# Shaping a minibinder against a Chitinophagia peptidase-domain protein

The target is a peptidase S24/S26A/S26B/S26C domain-containing protein from Chitinophagia, and the sequence here may cover just one domain of it. Its binding site combines strand surface with adjoining loops and a short helical stretch.

Target sequence: MSYPTRTVRTIPFFDMSVQAGFPSPANDYLEERLNLNDLLINHPESTFLVRCTGDSMLNAFIPPTCLLLVDRSVKAQNGDIVLAHLNGEFTVKYLQRNDFKCRLLSGNKKYPDIEVTPEMELVVWGVVTKIISDPKER

Starting binder, 72 residues: SKADELLKLIIEFLKKYYSEEQIEILYNLAAASPEEPLDSPKSVYLNFSIGVALMSKGIAEELKKFYEEFIQ

Folding the sequences together gives this model.
Amino acid sequence: MSYPTRTVRTIPFFDMSVQAGFPSPANDYLEERLNLNDLLINHPESTFLVRCTGDSMLNAFIPPTCLLLVDRSVKAQNGDIVLAHLNGEFTVKYLQRNDFKCRLLSGNKKYPDIEVTPEMELVVWGVVTKIISDPKER
Amino acid sequence: SKADELLKLIIEFLKKYYSEEQIEILYNLAAASPEEPLDSPKSVYLNFSIGVALMSKGIAEELKKFYEEFIQ
């Protein structure tokens, strides 16, 4: 179920390629108008936004101040970017998990990987499904 | 069941802090877990506690104290 609004906002979608900075005529490629909620969100009641405040995932195209769409209902797989709750704190990392080990890997070599032990309180809270960044923010 | 009992108690606890709309959001997030169904007191507590911590660490700590009294 999508987030309720009184007015559904749509924006025009042009199904065209952008080549060498030379745009195609827009009226030949107008496919439809899209609602961003429908475009970006598969499971509205289990999806939420968080803002990233650090740079530990910078090389995964998650700079500080970007917004992350997180879906609670998606079962996390090895290699997914997750919002994790570990020892009382939220963090965004790559999940490396199989039958024998669980690690939280940073997407920035300045930061250590975290080996998750059975004594730690890890909950993979959700999977990051979209990354929304301002190209002027770092 | 103890899980159903705790679920009802946590919802009443949350009414002290949050609107019905906010509680619905917290419930939907808690119930959406693919790995932690709401079928034990611990899973009910964990799924609500982590969701509440997104909104307020202080209220999440109050919920923890509430849960600790429940399991005594």
């Amino acid at each position: 179920m999508s987030y309720p609004t009184r007015t559904v906002r749509t924006i025009p979608f042009f199904d065209m390629s952008v080549q060498a900075g030379f745009p195609s005529p827009a009226n030949d490629y107008l496919e439809e108008r899209l609602n961003l909620n429908d475009l970006l969100i598969n499971h509205p009641e289990s999806t939420f936004l968080v803002r990233c405040t650090g740079d530990s995932m910078l090389n995964a195209f998650i700079p500080p101040t970007c917004l992350l769409l997180v879906d609670r209902s998606v079962k996390a797989q090895n290699g997914d970017i997750v919002l994790a709750h570990l020892n009382g704190e939220f963090t965004v990392k790559y999940l490396q998990r199989n039958d024998f080990k669980c690690r939280l890997l940073s997407g920035n070599k300045k930061y250590p990987d975290i080996e998750v032990t059975p004594e730690m309180e890890l909950v993979v809270w959700g999977v990051v499904t979209k990354i929304i960044s301002d190209p002027k923010e770092r | 069941s103890k899980a159903d009992e705790l679920l009802k108690l946590i919802i009443e606890f949350l009414k002290k802090y949050y609107s019905e709309e906010q509680i619905e959001i917290l419930y939907n997030l808690a119930a959406a877990s693919p790995e932690e169904p709401l079928d034990s007191p611990k899973s009910v507590y964990l799924n609500f506690s982590i969701g509440v911590a997104l909104m307020s660490k202080g209220i999440a700590e109050e919920l923890k104290k509430f849960y600790e009294e429940f399991i005594q």

Every structure and outcome below reflects a computer's prediction of the interface, and none comes from a laboratory measurement.

At the start, the binder's second helix lies against the target's Glu45, Ser46, Phe48, Arg72 and Ser73, and the following loop reaches Lys75 and Arg97. The third helix covers the target's His85, Phe90, Val123 and Trp125. Swaps are always in the binder, and each trial is compared with the baseline, the best design up to that point.

## The second helix and the loop beyond it

What is the expected affinity change for Leu29Gln/Ala32Val? A large decrease. In the baseline, Leu29 rests on the target's Ser46, Phe48 and Arg72, with a backbone hydrogen bond to that arginine, while Ala32 fits against Arg72 and Ser73. The variant has no reliable placement. A polar amide may suit Phe48 poorly, and valine may crowd the alanine's space, but the two effects cannot be separated.

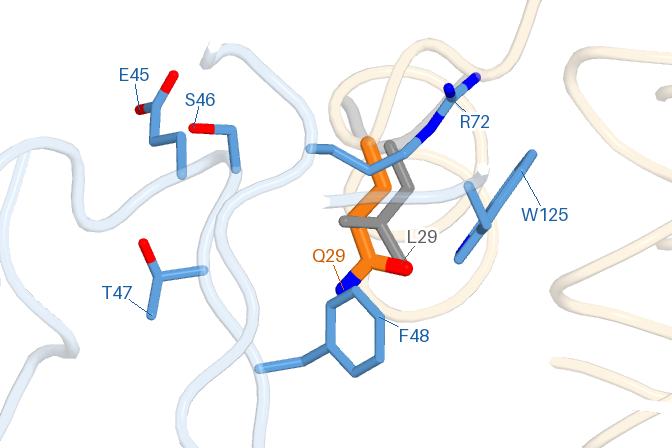
Leu29Gln, laid onto the earlier pose near the target's Ser46, Phe48 and Arg72, with the old side chain gray, the new one orange and target residues blue. In every panel, a dashed line is a polar contact in that particular model; the text goes by what most predictions agree on, which may be fewer bonds.

Suppose we need a binder at least as good as the baseline. Does Leu29Met clear that bar? No, it is predicted to fall short. Methionine is hydrophobic, like the leucine that lies on the target's Phe48, yet the model cannot settle on how this variant docks. Greasiness alone seems insufficient here, perhaps because an unbranched, flexible chain fills the space less snugly.

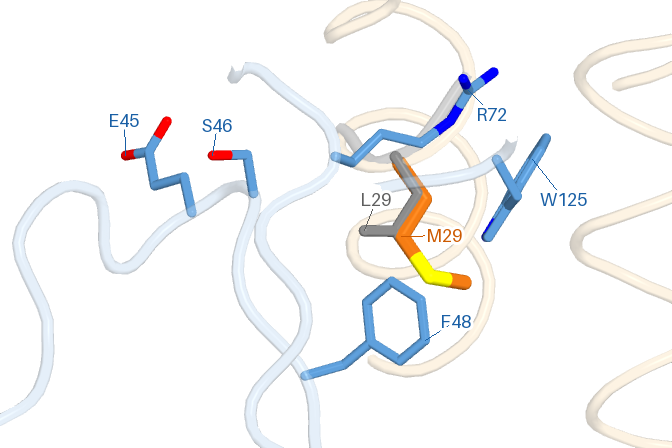
Leu29Met beside the target's Ser46, Phe48 and Arg72.

Might Ser33Asp be expected to bind the target more poorly? Yes, much more poorly. Ser33, in the binder's loop, only grazes the target's Arg72. An aspartate could in principle pair with that arginine, but no dependable arrangement emerges. One possibility is that the carboxylate loses contact with water without reaching a good salt-bridge geometry.

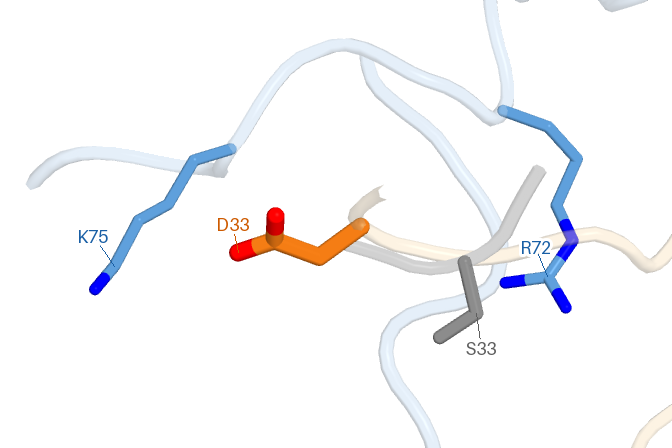
Ser33Asp, laid onto the earlier pose, with the target's Arg72 and Lys75.

Can Ala30Val be regarded as beneficial for engaging the target? No, it is predicted to be inconsequential. Ala30 just brushes the target's Arg72, whereas Val30 makes a backbone hydrogen bond to it. The binder's Ser33, Glu35 and Glu36 pick up contacts with Arg72, the Ala76 backbone and Val123, respectively, but its Ala53 leaves Phe90. These shifts bring no net gain, and the baseline stays.

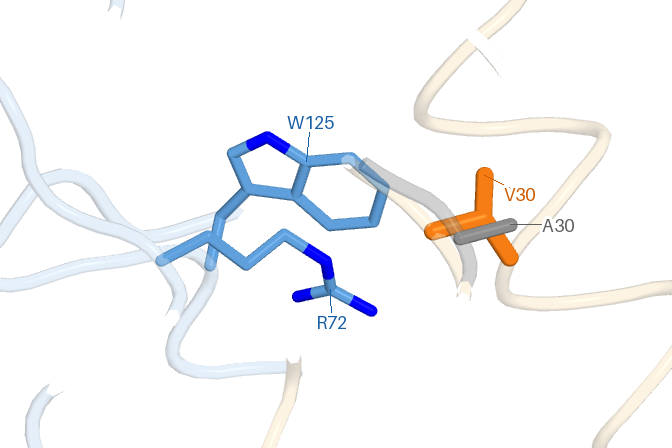
Ala30Val near the target's Arg72 and Trp125.

How is binding affected by Glu21Met/Ala30Asp? Very negatively, according to the prediction. Glu21 has no lasting contact with the target, Ala30 sits at the edge of its Arg72, and the variant cannot be placed with confidence. Since valine is tolerated at position 30, the new charge is a plausible culprit, though Met21 may also contribute.

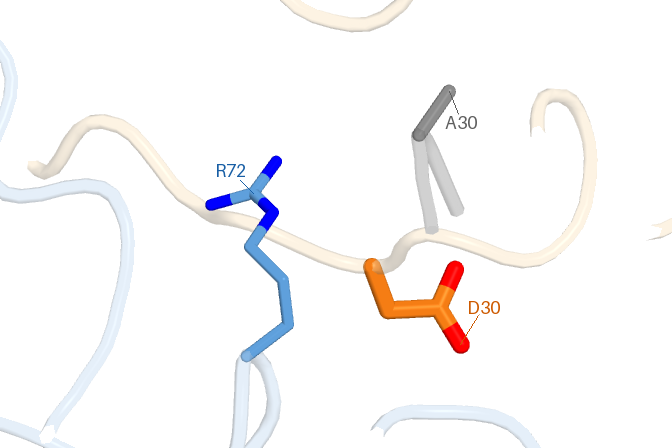
Ala30Asp, laid onto the earlier pose, beside the target's Arg72.

What affinity change is expected for Glu36Tyr? An increase. Glu36, in the binder's loop, makes no persistent contact, while Tyr36 lies against the target's Val123. An aromatic ring can cover a nonpolar side chain on a strand far better than a carboxylate can, which probably explains the gain. Tyr36 joins the baseline.

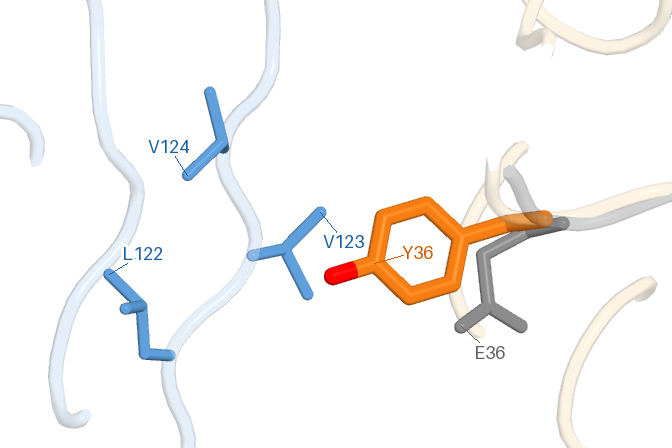
Glu36Tyr with the target's Leu122, Val123 and Val124.

Does Ala32Leu at least match the new baseline? No, its predicted binding falls far short. Alanine, near the end of the second helix, nestles against the target's Arg72 and Ser73. Leucine instead touches Glu45 and Ser46. The likely reading is that the original space is too tight for it, so a larger side chain ends up with a poorer fit.

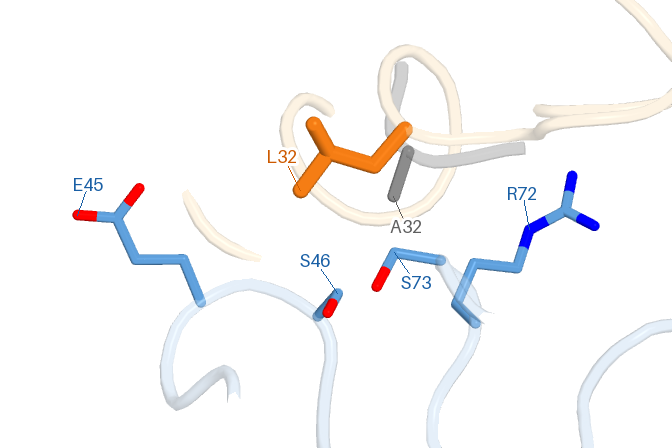
Ala32Leu among the target's Glu45, Ser46, Arg72 and Ser73.

Should Leu29Tyr/Pro34Leu be expected to bind more poorly? Yes, poorer binding is expected. Tyr29 keeps leucine's contacts with the target's Ser46, Phe48 and Arg72 and adds a hydrogen bond to the Thr47 backbone. The binder's Tyr36 also gains one to the Val124 backbone. However, Leu34 gives up proline's packing on Ser73 and Lys75, and the binder's Asn28 no longer leans on Glu45. The lost packing, perhaps with a looser loop, may outweigh the added bonds.

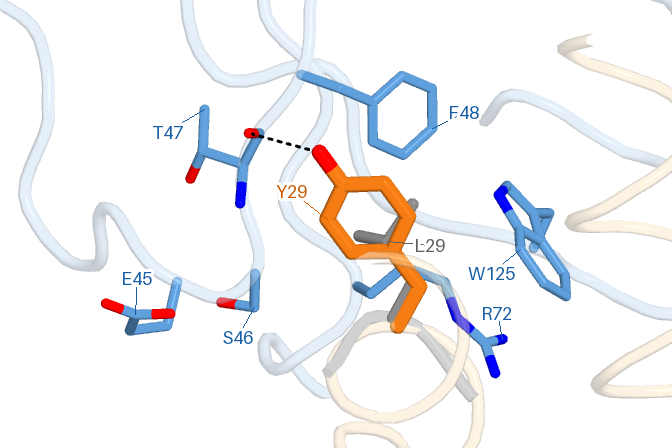
Leu29Tyr near the target's Ser46, Thr47, Phe48 and Arg72.

## The second and third helices on the aromatic patch

Is Asn28Asp/Leu54Phe beneficial for engaging the target? No, it is predicted to be highly detrimental. Asp28 still touches the target's Glu45 but loses asparagine's hydrogen bond and puts two negative charges together. On the third helix, Phe54 extends leucine's contacts with the target's Phe48 and Phe90 to Val50, Leu83 and Trp125, while the binder's Ala53 comes away from Phe90. Charge repulsion, an oversized ring or both could be responsible.

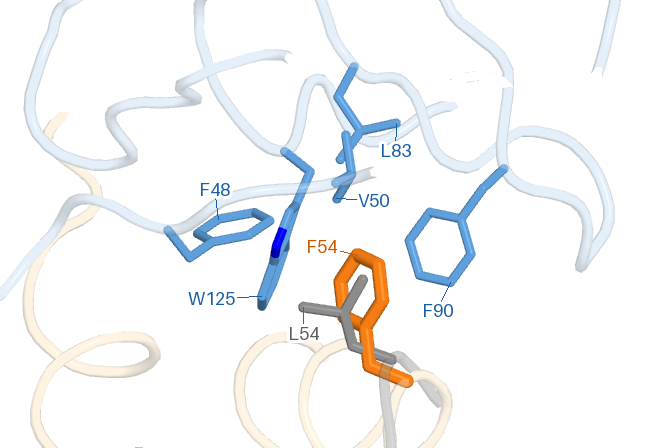
Leu54Phe among the target's Phe48, Val50, Leu83, Phe90 and Trp125.

What happens to binding with Leu29Ile/Ala32Leu/Tyr36Met/Leu54Val? It is predicted to weaken sharply. The original residues lie on the target's Phe48 (Leu29 and Leu54), Ser73 (Ala32) and Val123 (Tyr36), and with all four replaced no convincing complex forms. Leu32 is already unfavorable alone, so this trial says little about the other swaps.

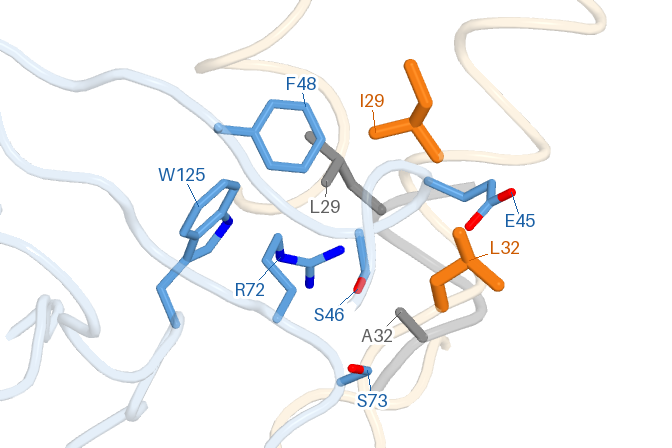
Leu29Ile and Ala32Leu near the target's Ser46, Phe48, Arg72 and Ser73.

What is the expected change in affinity for Asn28Ser/Leu29Ala? A steep drop. Asn28 hydrogen-bonds to the target's Glu45, and Leu29 covers Ser46 and Phe48. With both shortened, the binder's position becomes uncertain. Serine may not reach the glutamate and alanine probably leaves the aromatic ring uncovered, although neither swap is tested alone.

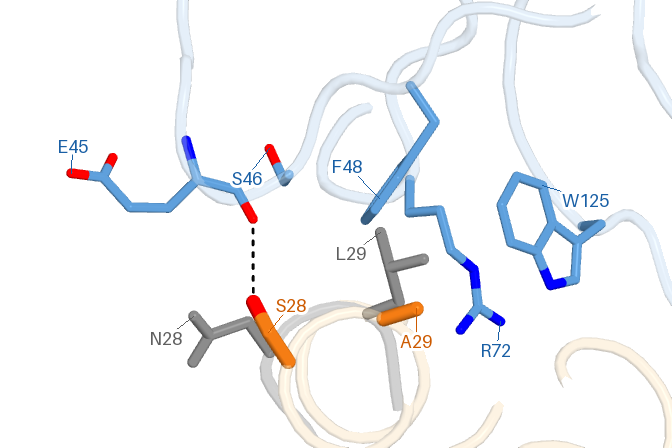
Asn28Ser and Leu29Ala with the target's Glu45, Ser46 and Phe48.

If the baseline is the bar, does Ala32Glu/Leu54Phe clear it? No, it is predicted to miss by a wide margin. Ala32 sits close against the target's Arg72 and Ser73, and Leu54 against Phe48 and Phe90, whereas the variant finds no trustworthy fit. Both replacements add bulk, which may be the problem. Once again, an acid introduced near Arg72 brings no evident reward.

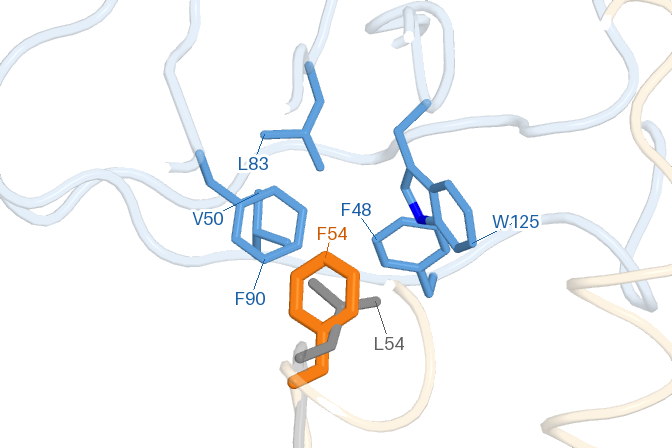
Leu54Phe with the target's Phe48, Phe90 and Trp125.

Might Leu29Ile be expected to bind more poorly? Yes, far more poorly. Leucine's contacts with the target's Ser46, Phe48 and Arg72 give way to an unresolved binding mode. Isoleucine has the same atoms but branches closer to the backbone, and that shape may fit badly among this baseline's neighboring side chains.

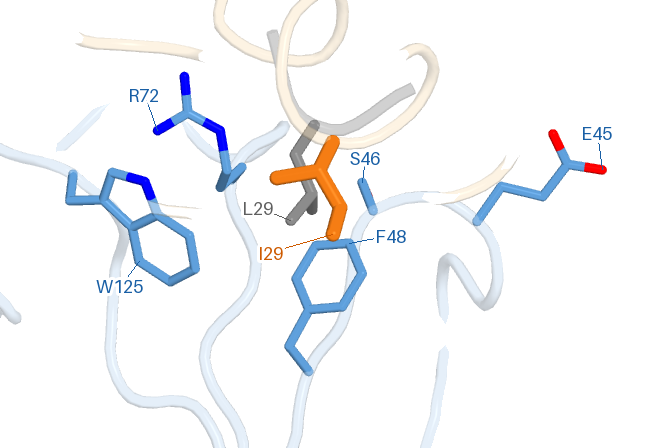
Leu29Ile near the target's Phe48, Arg72 and Trp125.

Can Leu26Ile/Leu29Ile/Ala30Val/Ala53Lys be regarded as beneficial? Yes, it is predicted to help. Ile29 trades the target's Ser46 for packing on Arg72 and Trp125, keeping Phe48 and the backbone bond to Arg72. Val30, where alanine barely reached the target, also lies on Trp125 and bonds to Arg72 through its backbone. Lys53 retains alanine's contact with Phe90 and adds hydrogen bonds to His85 and the Gly88 backbone. Position 26 has no regular contact before or after.

Elsewhere, the binder's Ser33 settles on Arg72, its Leu46 meets Val123, and its Tyr36 bonds to the Val124 backbone. Ile29 alone is unfavorable and Val30 alone was neutral in the starting design, so the gain may come from joint packing on the tryptophan, from lysine's long reach, or from both. All four swaps enter the baseline.

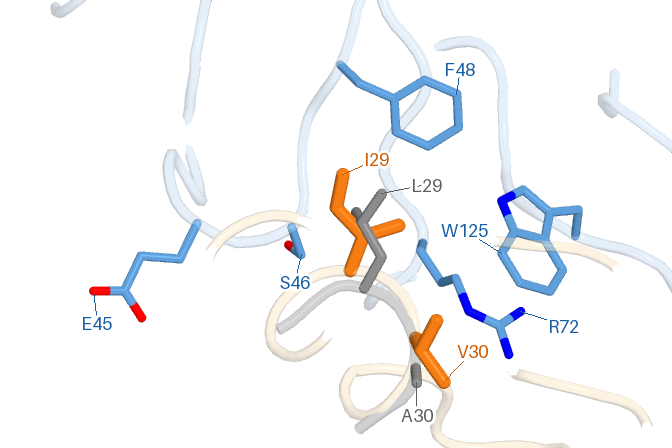
Leu29Ile and Ala30Val with the target's Phe48, Arg72 and Trp125.

How is binding affected by Ala32Pro/Gly51Glu? The predicted effect is strongly negative. Ala32 now touches the target's Ser46, Arg72 and Ser73, and Gly51 on the third helix lies just within reach of Trp125. The variant has no credible docked position. Proline could distort the second helix, and glutamate could force bulk and charge against the tryptophan.

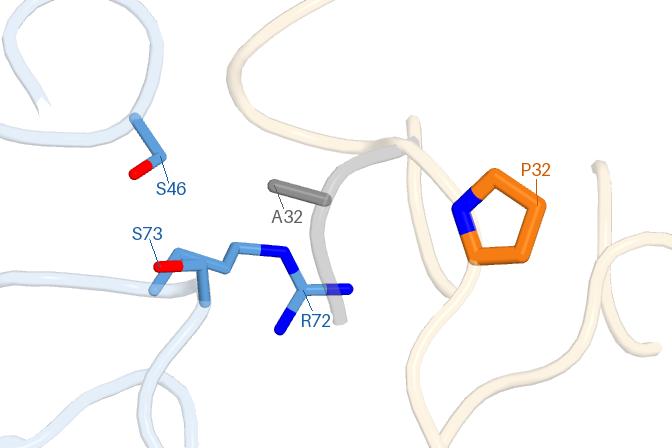
Ala32Pro, laid onto the earlier pose, with the target's Ser46, Arg72 and Ser73.

## The third helix and the target's Arg72

What affinity change is expected for Asn47Gln? A large decrease. Both amides hydrogen-bond to the target's Arg72, but with glutamine the binder loses packing of Asn28 on Glu45, Val30 on Trp125 and Ala32 on Ser73. In this sequence, the extra methylene may preserve the bond at the cost of shifting the second helix.

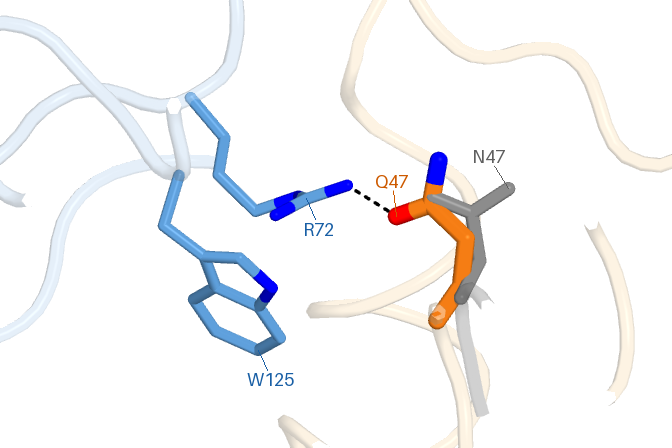
Asn47Gln beside the target's Arg72 and Trp125.

Is Val30Ala/Asn47Gln at least as good as the baseline? No, it is predicted to be much weaker. Gln47 and the backbone at position 30 both still bond to the target's Arg72, but alanine lacks valine's contact with Trp125. Shrinking this neighbor does not compensate for the glutamine, and the hydrogen bonds alone seem unable to sustain the fit.

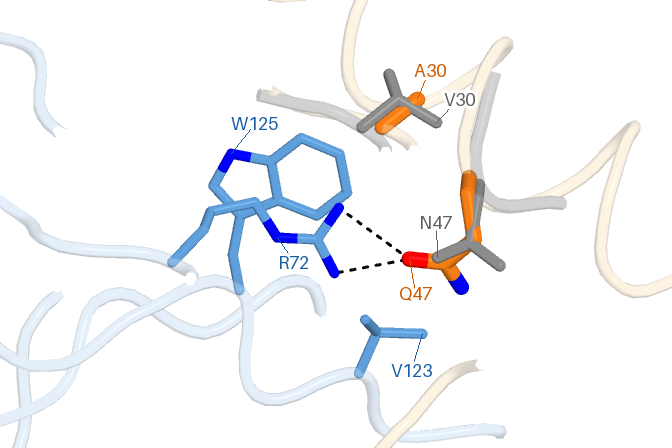
Val30Ala and Asn47Gln near the target's Arg72, Val123 and Trp125.

Might Lys15Ser/Asn47Gln be expected to bind more poorly? No, it should bind better. Gln47 keeps the hydrogen bond to the target's Arg72, this time with the binder's Val30 still on Trp125 and Ala32 on Ser73. Ser15 is the only difference from the unfavorable single swap, yet neither lysine nor serine at this first-helix position makes steady contact with the target. The contacts do not explain the reversal, so it deserves caution. Both swaps are carried forward.

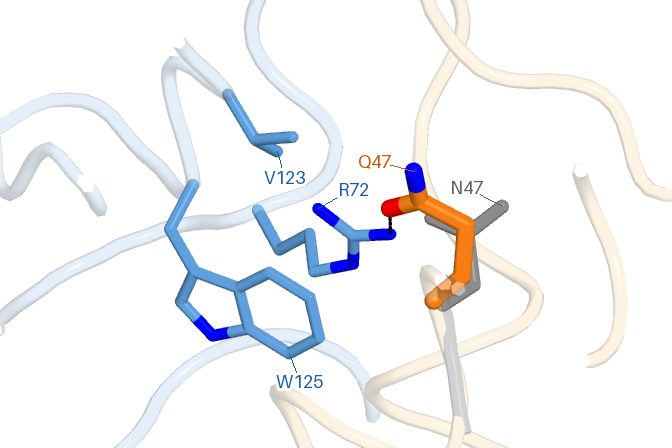
Asn47Gln with the target's Arg72, Val123 and Trp125.

## The whole interface

The best design overall carries Lys15Ser/Leu26Ile/Leu29Ile/Ala30Val/Glu36Tyr/Asn47Gln/Ala53Lys. Its interface is modelled with confidence, and it is predicted to bind far better than the starting design.

Final sequence: SKADELLKLIIEFLSKYYSEEQIEIIYNIVAASPEYPLDSPKSVYLQFSIGVKLMSKGIAEELKKFYEEFIQ

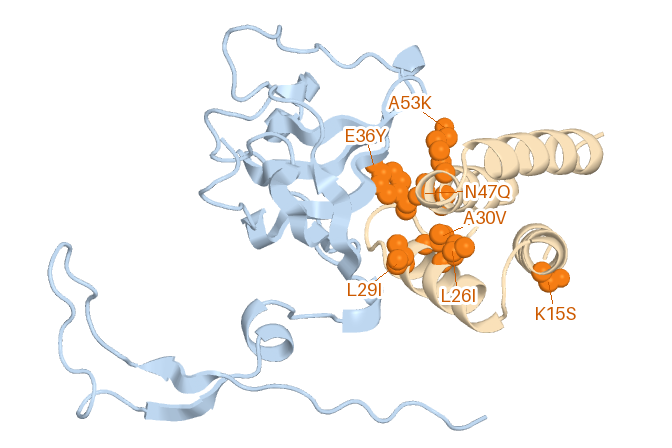
The final complex, with the target pale blue, the binder pale orange and side chains that differ from the start as orange spheres.

The predictions favor closely fitted aliphatic side chains over the target's Phe48, Phe90 and Trp125, supplied by the binder's Ile29, Val30, Ile50 and Leu54. Position 29 is particularly sensitive: leucine suits the original surroundings, while isoleucine is favored only alongside its companion swaps. Tyrosine at binder position 36, covering the target's Val123, is the one improvement traced to a single swap on its own.

Around this core, the favored design meets the target's Arg72 with uncharged partners: the backbone at positions 29 and 30 and an amide at 47, where glutamine's value depends on the rest of the sequence. It keeps a small alanine at 32, with Ser33 and Pro34 against the target's loop. Lys53 reaches the target's His85 and Gly88, while Glu35 and Lys57 form salt bridges to Arg97 and Glu89, although these contributions are not tested separately.

The predictions disfavor bulk at binder position 32 and aspartate at 33. On weaker evidence from combined swaps, they also argue against acids at 28, 30 and 51, polar or very small residues at 29, replacing Pro34, and phenylalanine at 54.